The target was an IS3 family transposase from bacteria.

Target sequence: MINFTRKKTSRKKHSAAFKAQVAIEAIKEQETLSELSKRFGVHPQMISTWKREFLSRSPEIFSTKAPDEEDEKRE

Starting binder sequence: SPEDDARATLIVVGFIAMINLLDRARRGEISLETAKRRIRRIMKILRRIAKLPEQYFLVEEVEGSINQRTARLEAELAAQ

Folding the sequences together gives this model.
Amino acid sequence: MINFTRKKTSRKKHSAAFKAQVAIEAIKEQETLSELSKRFGVHPQMISTWKREFLSRSPEIFSTKAPDEEDEKRE
Amino acid sequence: SPEDDARATLIVVGFIAMINLLDRARRGEISLETAKRRIRRIMKILRRIAKLPEQYFLVEEVEGSINQRTARLEAELAAQ
Repeated sequence: MINFTRKKTSRKKHSAAFKAQVAIEAIKEQETLSELSKRFGVHPQMISTWKREFLSRSPEIFSTKAPDEEDEKRE
Repeated sequence: SPEDDARATLIVVGFIAMINLLDRARRGEISLETAKRRIRRIMKILRRIAKLPEQYFLVEEVEGSINQRTARLEAELAAQ
């Protein structure tokens, strides 16, 4: 019988940094979800969920709403 | 810590913001030059956010991907 020492696993030790790493790789779209799943040991559905969660977050701090007409002048 | 969790999240959100700028440039909504200027500003912020080794690695990964995407878009636009 295997007894786990109570450790930092409120669940699977998916730290914020790990989730960010996986999400960044998923957002790059250079690997399929299946390939990412094998590489990181995370179920593809979980990777998809994390990607969606990050995509839904507001990047307010970076936007500054600076569409102050920074279109190229083309001329 | 909560601060470190927040930093990791901000790095991903910054990555998404920069990708959105490139997508807008691809669609012609802003110039590529405008997108590049905004991306440089965001990258400056991300570099200041990182404090731990794993956060620096995330920023480096994001920067590499954004640089590659920017170069691809620039080549696509030049071929038109």

All structures and binding outcomes below were computed, and none was confirmed by experiment.

## Design 1

I42L and L46Y changed two residues in binder helix 2 that lay against Phe62, in a target loop. Compared with the starting design, the variant ranked far lower for predicted binding. It could not be placed reliably on the target. Tyrosine may have crowded Phe62, although either substitution could have been responsible.

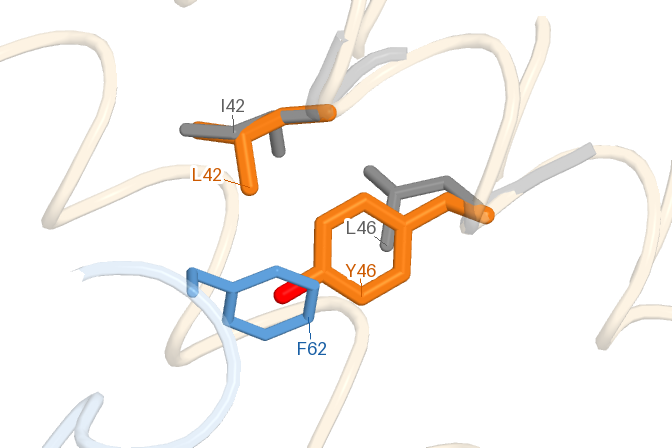
I42L and L46Y overlaid on the earlier pose beside target Phe62, with old side chains gray, new ones orange and target residues blue. Throughout, dashed lines are the polar contacts of just the one model drawn; the text counts only contacts that most of the models share.

## Design 2

E29D altered a binder loop residue without stable target contacts, while V62I and S65L altered helix 3 residues touching target Ile24 and Lys28, respectively. These substitutions produced much weaker predicted binding. No dependable binding arrangement emerged, so crowding by the larger helix 3 residues remained only a possibility.

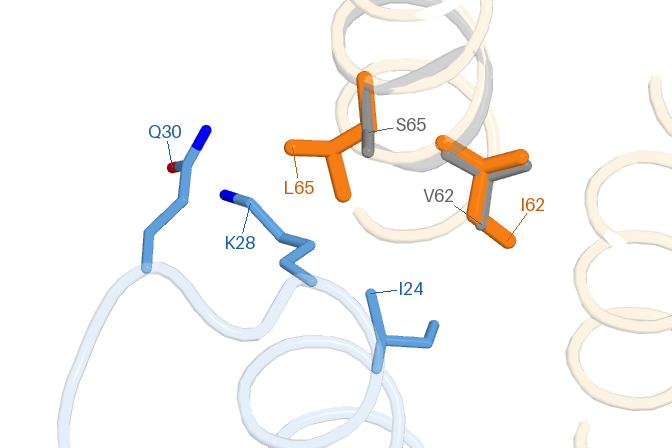
S65L and V62I overlaid on the earlier pose, with target Ile24, Lys28 and Gln30.

## Design 3

V12F replaced a helix 1 valine nestled among target Ala20, Ile24 and Phe54. I30Y and S31Y changed loop residues that made no lasting target contact. The combination greatly weakened the predicted interaction and left the binder's position uncertain. An aromatic ring may have been too large for the space that valine filled.

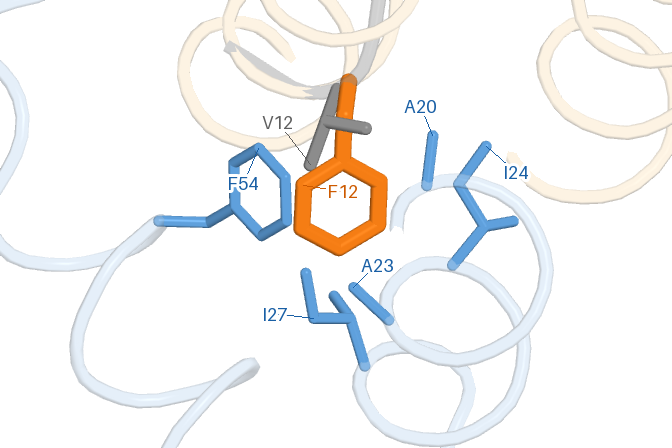
V12F overlaid on the earlier pose, with target Ala20, Ile24 and Phe54.

## Design 4

L10I changed a helix 1 residue that grazed target Ile61 and Phe62. E61L removed a helix 3 glutamate that formed a salt bridge with target Lys28 but also lay near the like-charged Glu25. The binder was predicted to bind better, and this became the best design so far. Its Ile10 now rested against target Phe62, and its Leu61 against Ile24 and Glu25. Relief of charge repulsion and added nonpolar contact probably outweighed the lost salt bridge.

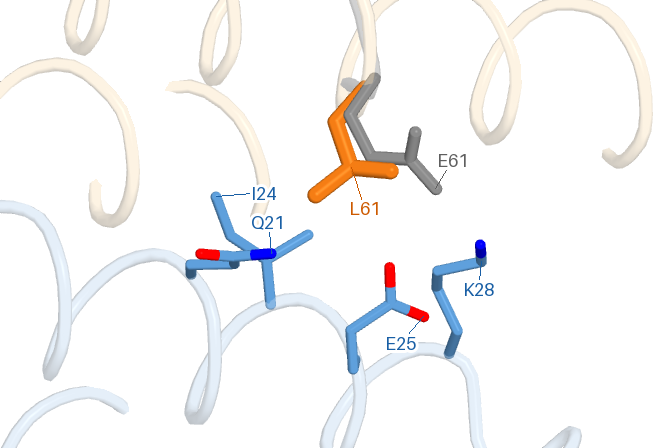
E61L with target Ile24, Glu25 and Lys28.

## Design 5

F15W enlarged a helix 1 residue contacting target Ile24, Ile27 and Lys28, and S65G removed a side chain that also met Lys28. Following these substitutions, the complex showed severely impaired predicted binding. Trp15 kept the same partners, whereas Gly65 hardly reached Lys28. Tryptophan may have fitted less well, or glycine may have destabilized helix 3.

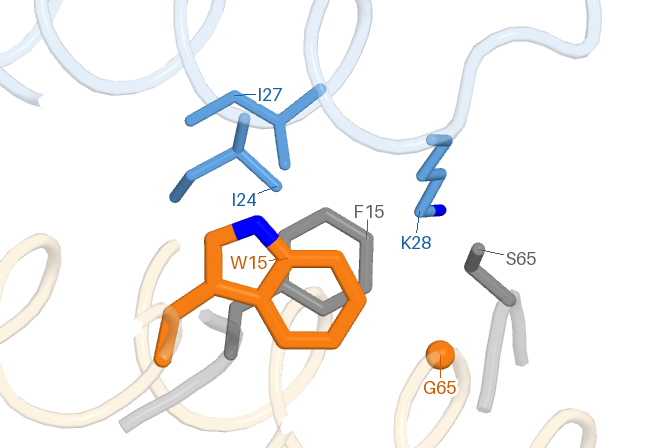
F15W and S65G with target Ile24, Ile27 and Lys28.

## Design 6

T9Y, V12M and S65Q were combined. Binder Thr9 had touched target Phe54 and hydrogen-bonded to Arg57, Val12 had contacted Ala20, Ile24 and Phe54, and Ser65 had met Lys28. Against the best design so far, the variant ranked far lower for predicted binding. Its placement was unreliable. As in design 3, a larger residue at position 12 may have overfilled the site.

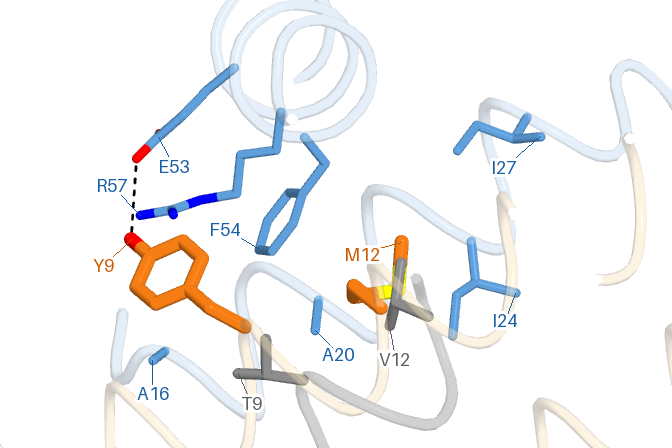
V12M and T9Y with target Ala20, Ile24, Phe54 and Arg57.

## Design 7

F15W, again beside target Ile24, Ile27 and Lys28, was joined by F57P and Q68L in helix 3. Binder Phe57 had leaned on target Gln21, and Gln68 had hydrogen-bonded to Gln30. The result was much weaker predicted binding, with no well-defined complex. Proline could have distorted the helix, although F15W was also common to this loss and that of design 5.

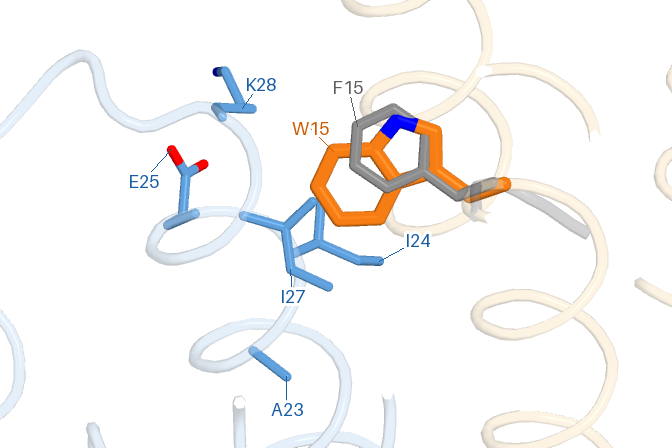
F15W overlaid on the earlier pose, with target Ile24, Ile27 and Lys28.

## Design 8

I16L, I45Y and E54R changed one residue in each binder helix. Ile16 had contacted target Ile27, Phe54 and Leu55, Ile45 had touched Phe62, and Glu54 had touched Ala17. The set sharply weakened the predicted interaction. No trustworthy arrangement was obtained, so contacts could not explain the loss.

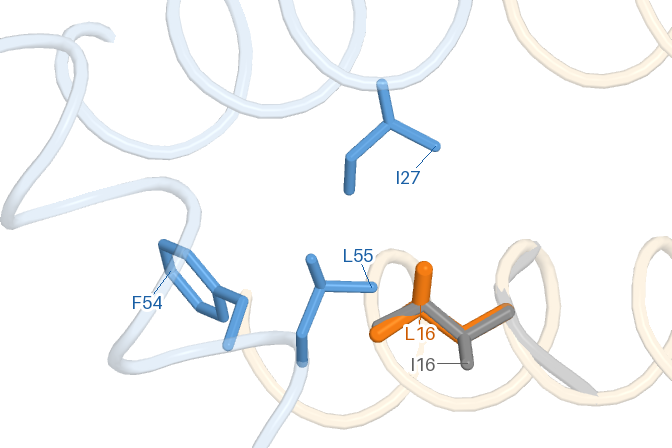
I16L overlaid on the earlier pose, with target Ile27, Phe54 and Leu55.

## Design 9

T9D replaced the threonine that touched target Phe54 and hydrogen-bonded to Arg57. V13L changed a helix 1 residue against target Pro59 and Phe62, and I45R changed another neighbor of Phe62. The binder was predicted to bind better, and all three substitutions joined L10I and E61L in the best design so far. Binder Asp9 kept both partners and formed a salt bridge with Arg57, Leu13 contacted Arg57 and Phe62, and Arg45 still lay against Phe62. Charge pairing was a plausible source of the gain, but no substitution was tested alone.

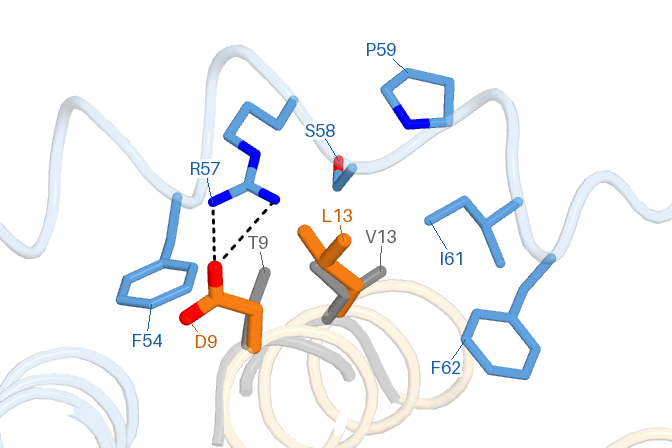
V13L and T9D with target Phe54, Arg57, Pro59 and Phe62.

## Design 10

D9G removed the aspartate paired with target Arg57, while L13V and R45I restored the original residues beside target Phe62. After these changes, the complex showed impaired predicted binding. Binder Val13 touched target Arg57, Pro59, Ile61 and Phe62, and Ile45 retained Phe62, but Gly9 only brushed Phe54 and Arg57. Losing the salt bridge and placing a flexible glycine in the helix may both have mattered.

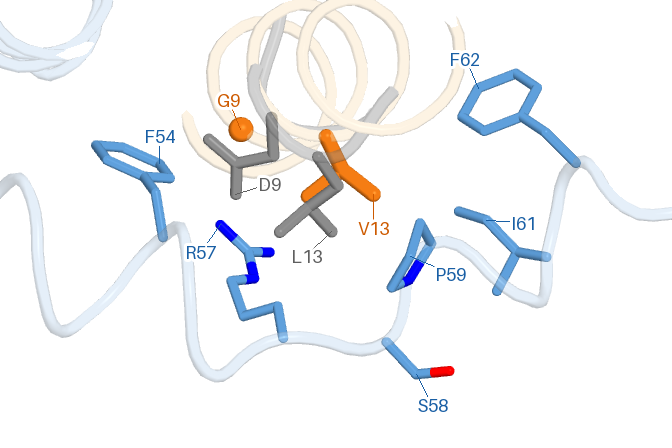
L13V and D9G with target Phe54, Arg57, Pro59, Ile61 and Phe62.

## Design 11

I10A shortened a side chain resting on target Phe62, and Q68E replaced the glutamine hydrogen-bonded to target Gln30. The variant ranked about level with the best design so far for predicted binding and was not kept. Both contacts became marginal, suggesting that neither was essential.

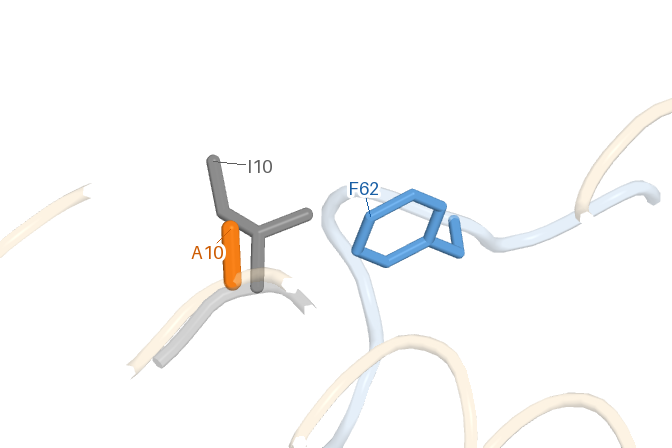
I10A with target Phe62.

## Design 12

N20Q lengthened a helix 1 residue with no consistent target contact, and E54P replaced the helix 3 residue touching target Ala17. The pair produced essentially unaltered predicted binding and was not retained. Binder Gln20 only skimmed target Pro59, as Pro54 did Ala17. Proline was probably tolerated because it lay near the start of its helix, where it disrupts little backbone hydrogen bonding.

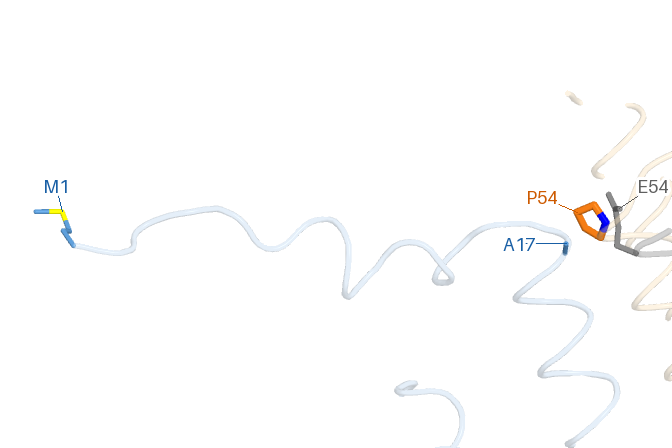
E54P with target Met1 and Ala17.

## Design 13

I10V and L21R changed helix 1 residues against target Phe62 and Thr64, respectively. R69Y replaced a helix 3 arginine hydrogen-bonded to the backbone of target Ile27 and Lys28. The set left the predicted interaction much as it was and was not adopted. Binder Val10 touched target Ile61 and Phe62, Arg21 formed a salt bridge with Glu69, and Tyr69 had no stable partner. Gains and losses may have cancelled, or these contacts may have contributed little.

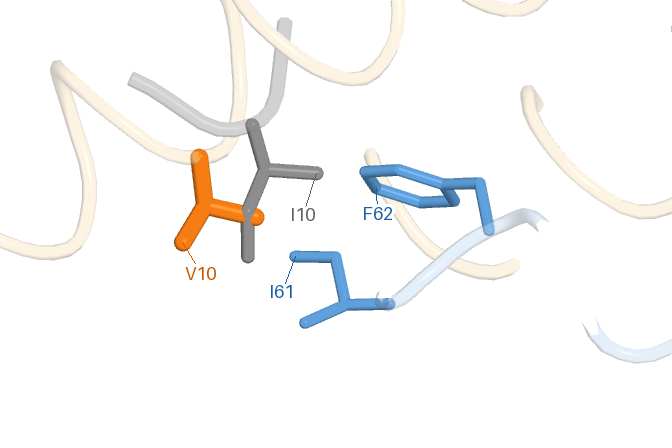
I10V with target Ile61 and Phe62.

## Design 14

G14V and I19S changed helix 1 residues in faint contact with target Phe62 and Ile27, respectively. L58I altered a helix 3 leucine spanning target Ala17, Ala20 and Gln21. The binder was predicted to bind worse. Its Val14 and Ser19 made no steady contacts, and Ile58 retained only Ala17. The binder also shifted: its Leu13 reached target Phe54 and its Ser65 hydrogen-bonded to Lys28, but its Ile10, Ile42 and Arg45 lost Phe62. That reduced coverage of Phe62 probably contributed.

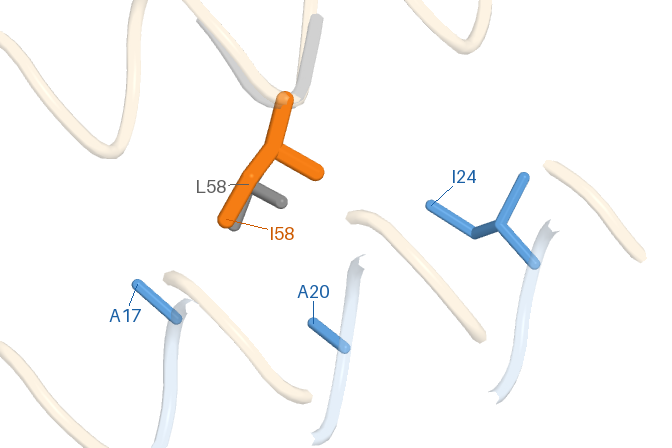
L58I with target Ala17, Ala20 and Ile24, the old binder overlaid on the new pose.

## Design 15

D9G again removed the salt bridge to target Arg57. L13M changed the leucine against target Arg57 and Phe62, and R24Y replaced a helix 1 arginine hydrogen-bonded to target Thr64. The resulting complex showed impaired predicted binding. Binder Gly9 scarcely met target Phe54, Met13 contacted Ser58, Ile61 and Phe62, and Tyr24 had no lasting partner. Together with design 10, this suggested that Asp9 mattered, although neither design isolated it.

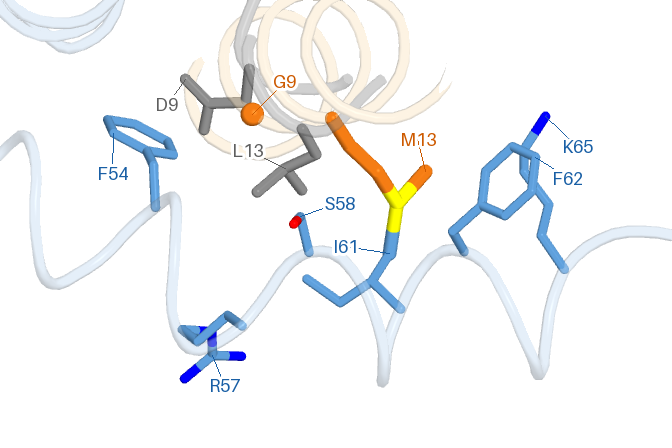
L13M and D9G with target Phe54, Arg57, Ser58, Ile61 and Phe62.

## Design 16

P53Y, L61N and S65W all lay in helix 3. Binder Pro53 had no stable target contact, Leu61 touched target Ile24 and Glu25, and Ser65 touched Lys28. The variant ranked about equally with the best design so far for predicted binding and did not replace it. Tyr53 still lacked a partner, Asn61 hydrogen-bonded to target Glu25 and Lys28, and Trp65 lay against Lys28 and Gln30, hydrogen-bonding to the latter. Binder Leu58 lost target Ala17, and Arg69 lost its bond to the Lys28 backbone. Position 61 apparently did not require a hydrophobic residue, and position 65 could accept bulk in this setting.

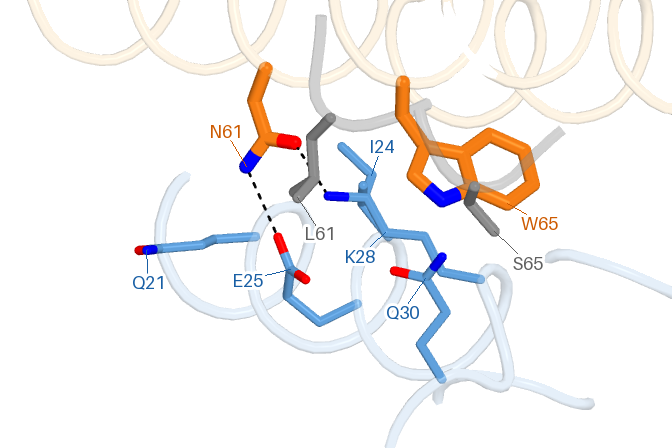
L61N and S65W with target Ile24, Glu25, Lys28 and Gln30.

## Final design and target preferences

Design 9 was the best overall, carrying T9D, L10I, V13L, I45R and E61L. It ranked far above the starting design for predicted binding, and its interface was modelled with confidence.

Final binder sequence: SPEDDARADIIVLGFIAMINLLDRARRGEISLETAKRRIRRIMKRLRRIAKLPEQYFLVELVEGSINQRTARLEAELAAQ

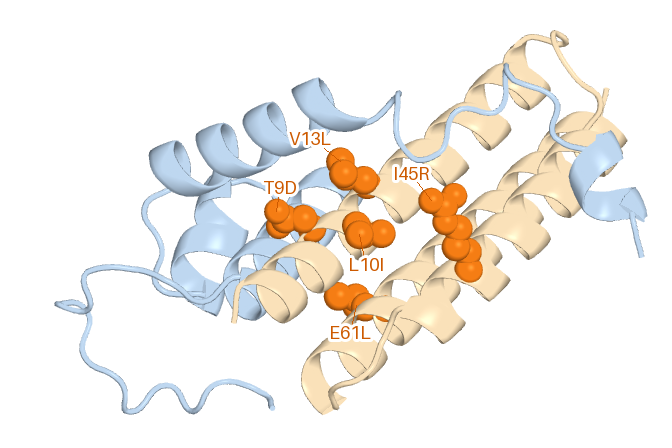
The whole final complex, with the target pale blue, the binder pale orange and side chains that differ from the start as orange spheres.

The predictions favored close nonpolar packing on two parts of the target. Binder Val12, Phe15, Ile16, Leu58 and Val62 covered the helical surface formed by target Ala20, Ile24, Ile27, Phe54 and Leu55. Binder Ile10, Leu13, Ala17, Ile42, Arg45 and Leu46 surrounded target Phe62. Around these patches, the predictions favored aspartate at binder position 9, opposite target Arg57, and an uncharged residue such as leucine or asparagine at position 61, near target Glu25. Binder positions 10, 21, 68 and 69 tolerated some change.

The predictions argued against larger residues at binder positions 12 and 15, tyrosine beside target Phe62 at positions 45 and 46, glycine at positions 9 and 65, and proline at position 57. Because every design combined substitutions, these preferences remained inferences.